A minibinder for the Ig-like domain of rat adhesion G protein-coupled receptor F5

The surface covered by the binder lies on the Ig-like domain of adhesion G protein-coupled receptor F5 from Rattus norvegicus. It consisted mainly of a β-strand near the C-terminus of the domain, the loop leading into that strand and a neighbouring loop, and it presented aromatic side chains among polar and acidic groups. All structures and effects described here were computed, and none was measured in an experiment.

Target sequence: PSNETKFTVTPEFIFEGDNVTLECESEFVSSNTSWFYGEKRSDIQNSDKFSIHTSIINNISLVTRLTIFNFTQHDAGLYGCNVTLDIFEYGTVRKLDVT

Starting sequence of the 92-residue binder: SEDNYFYLNGADGNPEEYKEMFRKAIDHGQELVKDDEELRKILDEMEKLLDADNYDELKKVAEKFIEKVDKKGIKEEKVLQVVFVLKKLLEQ

Predicted starting complex, target first:
Amino acid sequence: PSNETKFTVTPEFIFEGDNVTLECESEFVSSNTSWFYGEKRSDIQNSDKFSIHTSIINNISLVTRLTIFNFTQHDAGLYGCNVTLDIFEYGTVRKLDVT
Amino acid sequence: SEDNYFYLNGADGNPEEYKEMFRKAIDHGQELVKDDEELRKILDEMEKLLDADNYDELKKVAEKFIEKVDKKGIKEEKVLQVVFVLKKLLEQ
């Protein structure tokens, strides 16, 4: 059993115009999750640019997915998922850029 | 990729915040496992070691707690969250 938050980015090498998918997995189904952008950690909401989809897998883990449509150099920067568990808060951050 | 990095609220690089998070995990664990004398005693020992700033022994006892929870087959989500946080603190 894994007790790490898994974080992945697809594709591995981002080219101008790609749709980029970030996936964050919490092994705690009771998690509250959010996605953020930038050093000030601005909250990301669903829009024409961003799609957020969260689901529970096998009644054991929670997976949240952020899709960034038409990724360009203007979208480059720090992205992360924030997870809140009961009295704890944690997350994972990844810097994205165009190849 | 090596560009991913993990954060835990209050734990990154600040010794006082690190100690505070460790205490938070211990205190929360003590309440959650108050009816399990063996687990409670391990957490009580961790609390004493934390108060004494004995991090070398604290980490060893924390590993003992983590191992014991697994061996007892405890699946209560809130207990497993404490275990998760302790594991991350040990990685610091």

In the starting model, the binder's first strand paired with the target's strand, with backbone hydrogen bonds running from binder Y5, Y7 and N9 to target V93, G91 and E89, respectively. Helix 1 of the binder faced the target loop bearing D86, I87 and F88, while helix 4 lay across target F28, F88 and Y90. Each variant was made from, and compared with, the running best, which was initially the starting design.

1. E77L/L80I left the ranking about the same. Both positions lay in helix 4, against target F28. Binder E77 had also formed hydrogen bonds with the backbone of target V29 and with S30, which leucine could not retain, but both new side chains stayed in contact with F28. Nonpolar contact with the ring may have compensated for the missing polar interactions, although the two changes were not assessed separately. The starting design remained the running best.

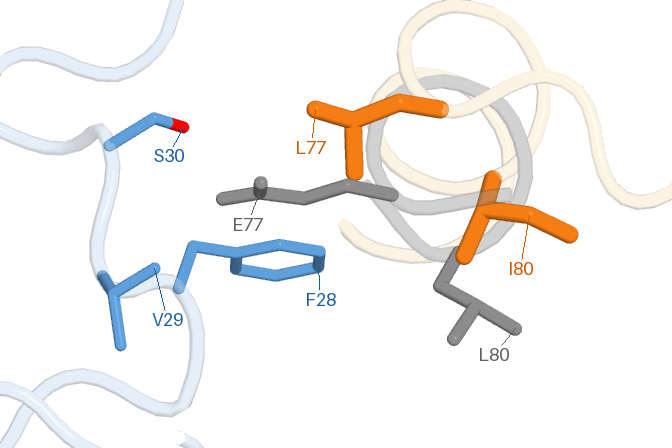
E77L/L80I beside target F28, V29 and S30, with old side chains in gray, new ones in orange and target residues in blue. Each close-up shows one of several predicted models, with close polar atoms joined by dashes; the discussion ignores those that don't recur across predictions.

2. H28R had no appreciable predicted effect. In helix 1, the histidine had been hydrogen-bonded to target D86 and had rested against I87 and F88. Arginine preserved the nonpolar contacts and turned the hydrogen bond into a salt bridge. A positive side chain suits an aspartate, but ion pairs near solvent often gain little over the hydrogen bonds they replace, which may have been the case here. The change was not adopted.

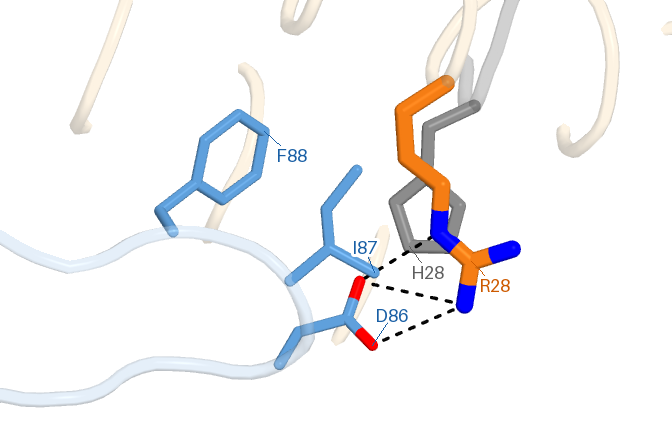
H28R with target D86, I87 and F88.

3. With K24M, the design ranked better. The lysine, in helix 1, had only grazed target I87 and F88, and the methionine made just a marginal contact with I87, so the local contacts did not explain the improvement. The visible gain was elsewhere, in a backbone hydrogen bond between binder D3 and target K95 that extended the strand pairing. This variant became the running best.

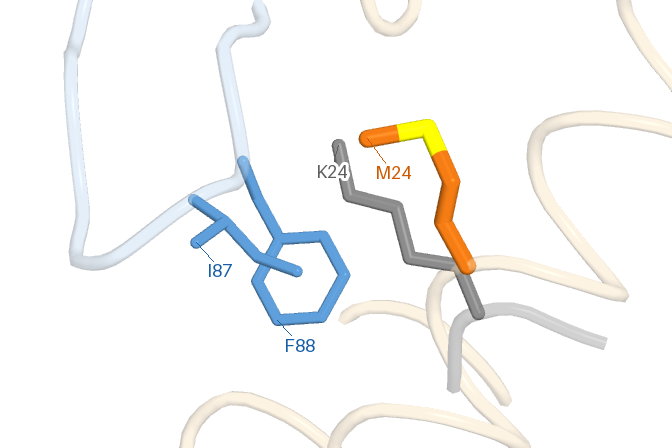
K24M next to target I87 and F88.

4. V82Q produced a poorer predicted binder. The valine in helix 4 had sat against target F88, whereas glutamine scarcely reached the ring. Several interactions appeared nearby, including a salt bridge from binder K78 to target D86, but binder D3 lost its hold on target K95 and binder N4 left target R94. A compact nonpolar group probably suited the edge of F88 better than a longer, polar amide. Valine was kept.

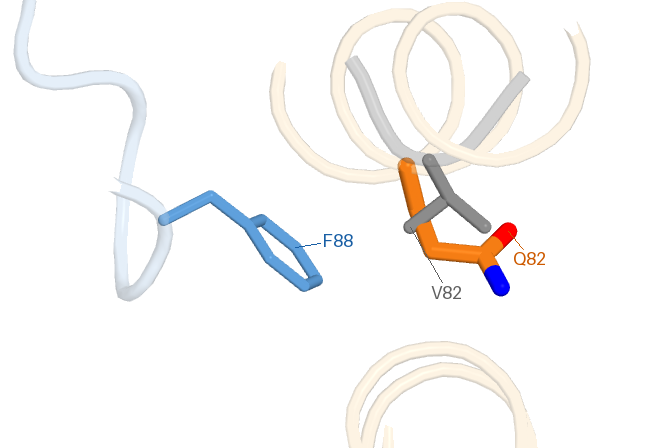
V82Q and target F88.

5. The predicted effect of N4L was strongly negative. The asparagine, in the loop just before the binder's first strand, had lain against target R94, and the leucine made only a glancing contact with target Y90. The whole binder shifted, losing the backbone hydrogen bonds from its D3 to target K95 and from its Y5 to target V93. The size of the penalty plausibly reflected this disturbance of the strand pairing. The running best was unchanged.

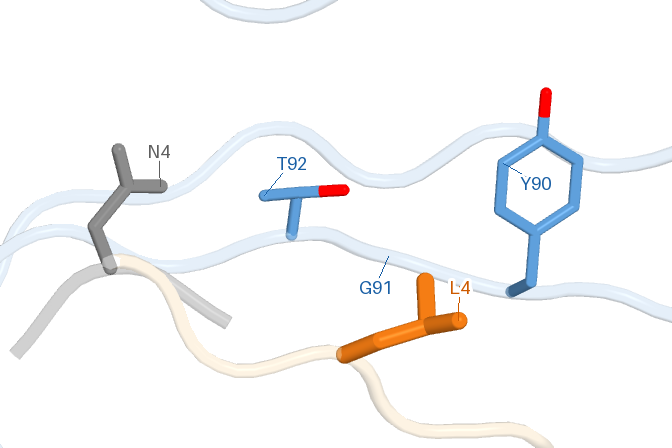
N4L near target Y90, G91 and T92, with the old binder superimposed on the new pose.

6. Y5F/K88L was predicted to bind more weakly. In the first strand, phenylalanine retained both the backbone hydrogen bond and the packing that tyrosine had made with target V93. In helix 4, binder K88 had lacked a consistent partner on the target, and its leucine replacement reached target Y90. The contacts therefore offered no explanation for the decline, nor could it be assigned to the lost hydroxyl or the lost charge individually. Neither change was retained.

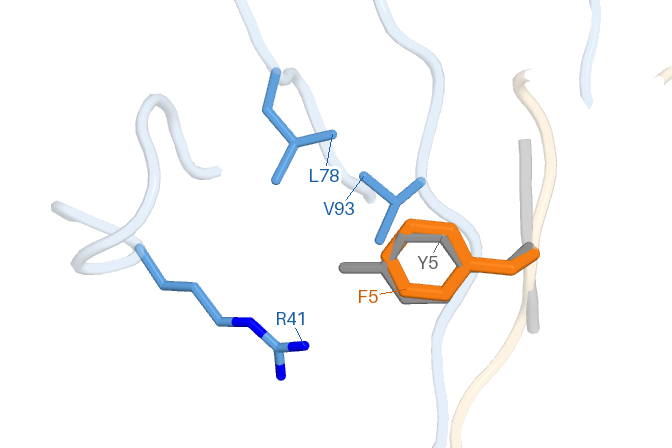
Y5F with target R41, L78 and V93.

7. Q81E gave a better predicted binder. The glutamine in helix 4 had contacted target F28 and L85 and formed a hydrogen bond with the backbone of D86. Glutamate maintained these interactions and also reached target F88 and Y90. Around it, binder L8, M24 and H28 gained contacts with target Y90, F88 and D86, respectively. The new carboxylate lay close to the like charge of D86, but a snugger fit among the aromatic residues apparently outweighed any repulsion. The running best now carried K24M/Q81E.

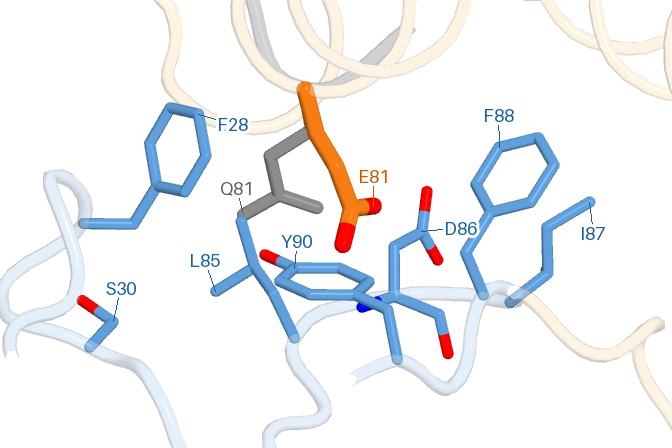
Q81E among target F28, S30, L85, D86, I87, F88 and Y90.

8. M21F ranked worse than the running best. The methionine in helix 1 had leaned on target F88, while phenylalanine found no lasting contact with the target. Two aromatic rings can associate favorably, but only if their geometry allows it, and the flexible methionine chain was presumably better able to follow the surface of F88. The change was discarded.

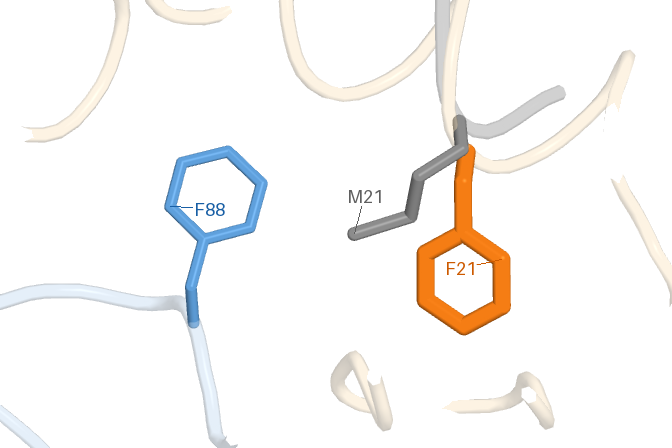
M21F beside target F88.

9. For L80E, the predicted effect was negative. Leucine had provided a nonpolar surface on helix 4 for target F28, which glutamate only brushed, and the neighbouring binder E81 lost its contact with target Y90. Together with the tolerance of isoleucine in variant 1, this suggested that position 80 needed a hydrophobic side chain to cover the ring. Leucine stayed in place.

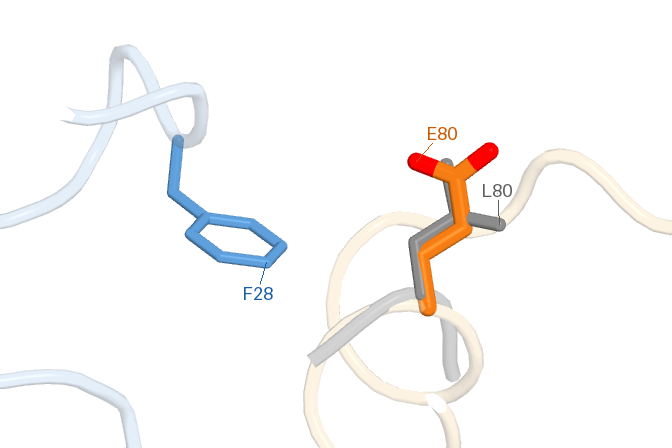
L80E and target F28.

10. The pair L8I/M21F also yielded a poorer predicted binder. In the first strand, leucine had rested on target Y90, whereas the β-branched isoleucine made only faint contacts with E89 and Y90. Phenylalanine at position 21 again failed to replace the contact of methionine with target F88. Because M21F had been unfavorable alone, the result did not establish a separate cost for L8I. Both changes were dropped.

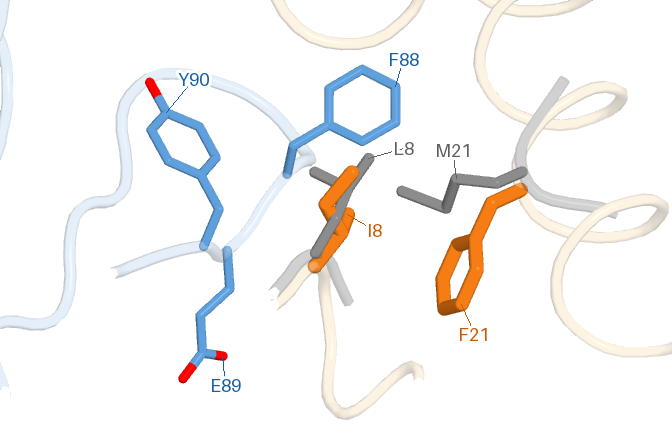
L8I/M21F with target F88, E89 and Y90.

11. M24F/E77D ranked worse. In helix 1, phenylalanine kept the contact that methionine had made with target I87 but not that with F88. In helix 4, aspartate, one methylene shorter than glutamate, lost the hydrogen bonds to target V29 and S30 and only skimmed these residues and F28. The pose moved and the strand pairing slipped, so that target V93 bonded to the backbone of binder D3 instead of Y5. Either change could have caused the rearrangement, and neither was carried forward.

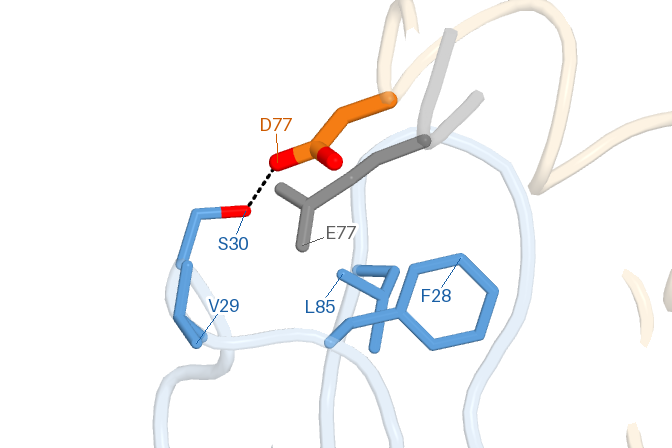
E77D facing target F28, V29, S30 and L85.

12. Y7T was predicted to bind much more weakly. From the first strand, the tyrosine had spread across target F36, R41, Y90, G91 and V93, with a hydrogen bond to N82 in addition to its backbone pairing with G91. Threonine contacted only target E89 and paired with its backbone, as the binder shifted and D3 again displaced Y5 opposite target V93. Although threonine is generally well suited to β-strands, it was probably too small to replace a ring that helped fix the register. Tyrosine was retained.

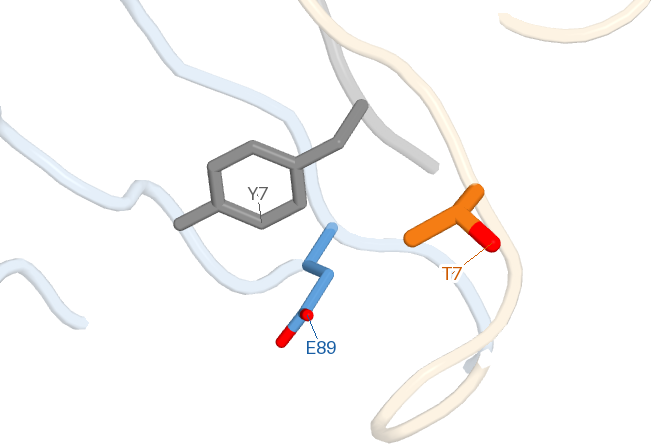
Y7T at target E89, with the old binder overlaid on the new pose.

13. M24K/H28R had a positive predicted effect. In helix 1, the restored lysine contacted target I87 and F88, as methionine had, and added a hydrogen bond to the backbone of I87. Arginine stayed against I87 and replaced the histidine's hydrogen bond to target D86 with a salt bridge. Elsewhere, binder N4 engaged target F7 and binder Y7 reached T92, while the D3 bond to target K95 and the packing of N4 against R94 were lost. Earlier, H28R had been neutral and methionine had outranked lysine, so the benefit seemed to depend on context, possibly on positive charge near both binder E81 and target D86. Neither change could be credited alone, and both entered the running best.

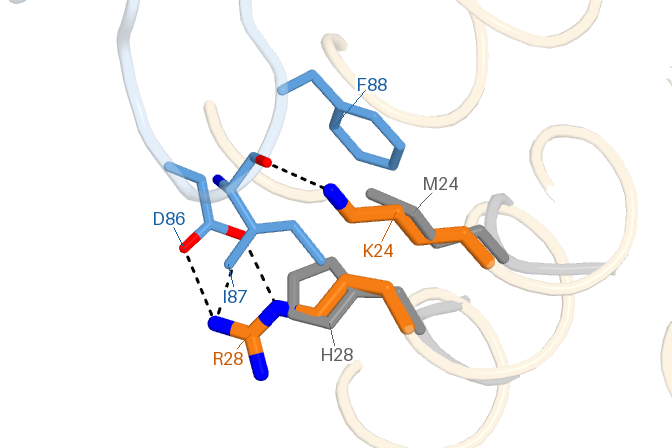
M24K/H28R along target D86, I87 and F88.

14. On this new background, N4L ranked worse. The loop asparagine now formed hydrogen bonds with target R94 and the backbone of F7, and lay against F7 and T92. Leucine touched the same residues but could not form side-chain hydrogen bonds, and binder Y7 lost its contact with target T92. Taken with variant 5, this suggested that a small polar residue fitted the approach to the strand better than a hydrophobic one. Asparagine was kept.

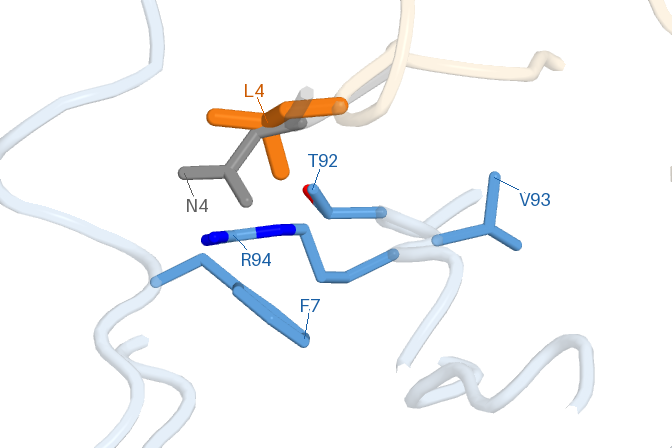
N4L with target F7, T92, V93 and R94.

15. F6Y made the design a far poorer predicted binder. Both rings lay against target Y90 from the first strand, and the only other difference was a new contact between binder R28 and target F88. These contacts did not account for so large an effect. The added hydroxyl may have been crowded, or buried without a partner, but this remained conjecture. The change was rejected.

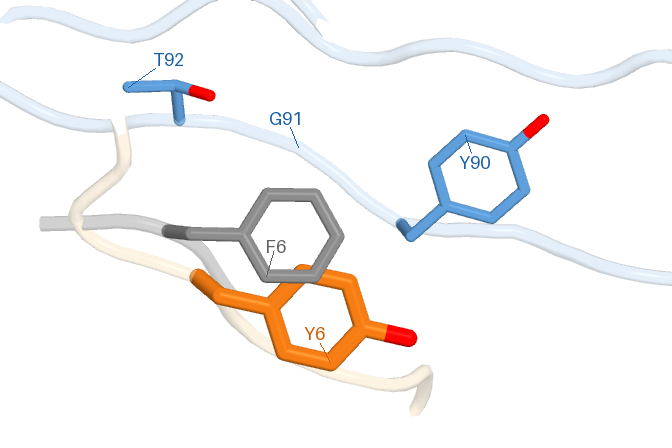
F6Y beside target Y90, G91 and T92.

16. E77Q ranked far worse. Glutamine in helix 4 retained the contact with target F28 and a hydrogen bond to S30, but lost the bonds that glutamate had made to the V29 and S30 backbone. Binder V82 and F84 gained contacts, whereas Y7, K24 and K78 lost interactions with target C81, F88 and D86, respectively. A carboxylate suits backbone NH groups, yet leucine had been tolerated in variant 1, so the missing bonds alone were an insufficient explanation. The wider adjustments may have contributed. Glutamate was retained.

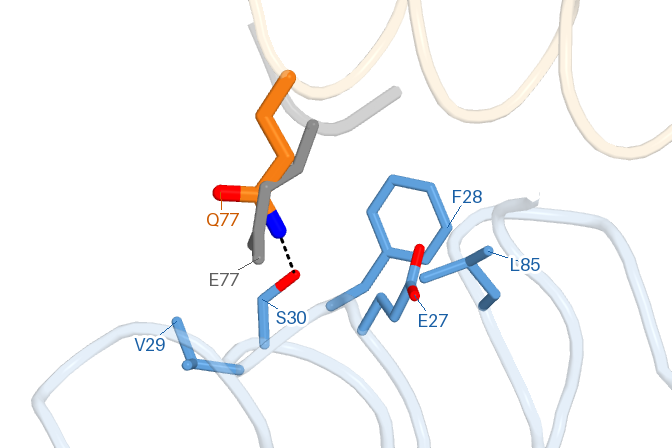
E77Q with target E27, F28, V29, S30 and L85.

The best design overall was variant 13, which ranked far better than the start and had a confidently predicted interface. Because position 24 had returned to lysine, its net changes were H28R/Q81E. It thus differed from the neutral variant 2 only by Q81E, which underlined the value of that glutamate.

Final sequence: SEDNYFYLNGADGNPEEYKEMFRKAIDRGQELVKDDEELRKILDEMEKLLDADNYDELKKVAEKFIEKVDKKGIKEEKVLEVVFVLKKLLEQ

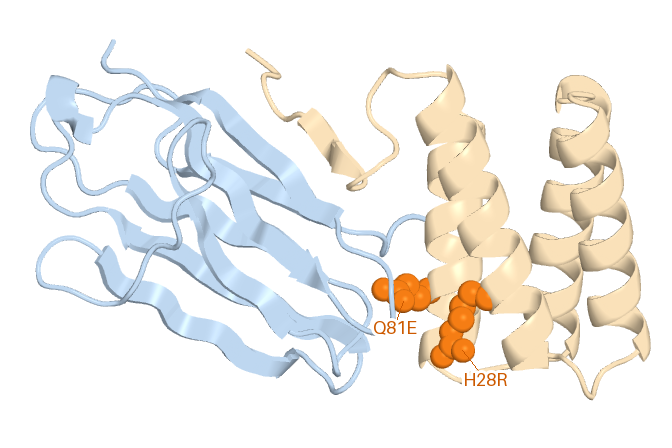
The final complex, with the target in pale blue, the binder in pale orange and the side chains that differ from the start as orange spheres.

For this target, the predictions favored a binder strand paired in register with target E89, G91 and V93, with a large aromatic side chain, tyrosine, at binder position 7, phenylalanine at 6 and asparagine at 4. They favored aliphatic cover for target F88 and F28, supplied by binder M21 and L80, with valine preferred to glutamine at 82. Glutamate was favored at 81, among the target's aromatic rings, and was the best-supported choice at 77, opposite target V29 and S30. With E81 present, lysine at 24 and arginine at 28 together suited the target loop around D86 and I87. The choices to avoid, by the same predictions, were a small residue at 7, an added hydroxyl at 6, leucine at 4, a rigid ring at 21, an acid at 80 and glutamine at 77.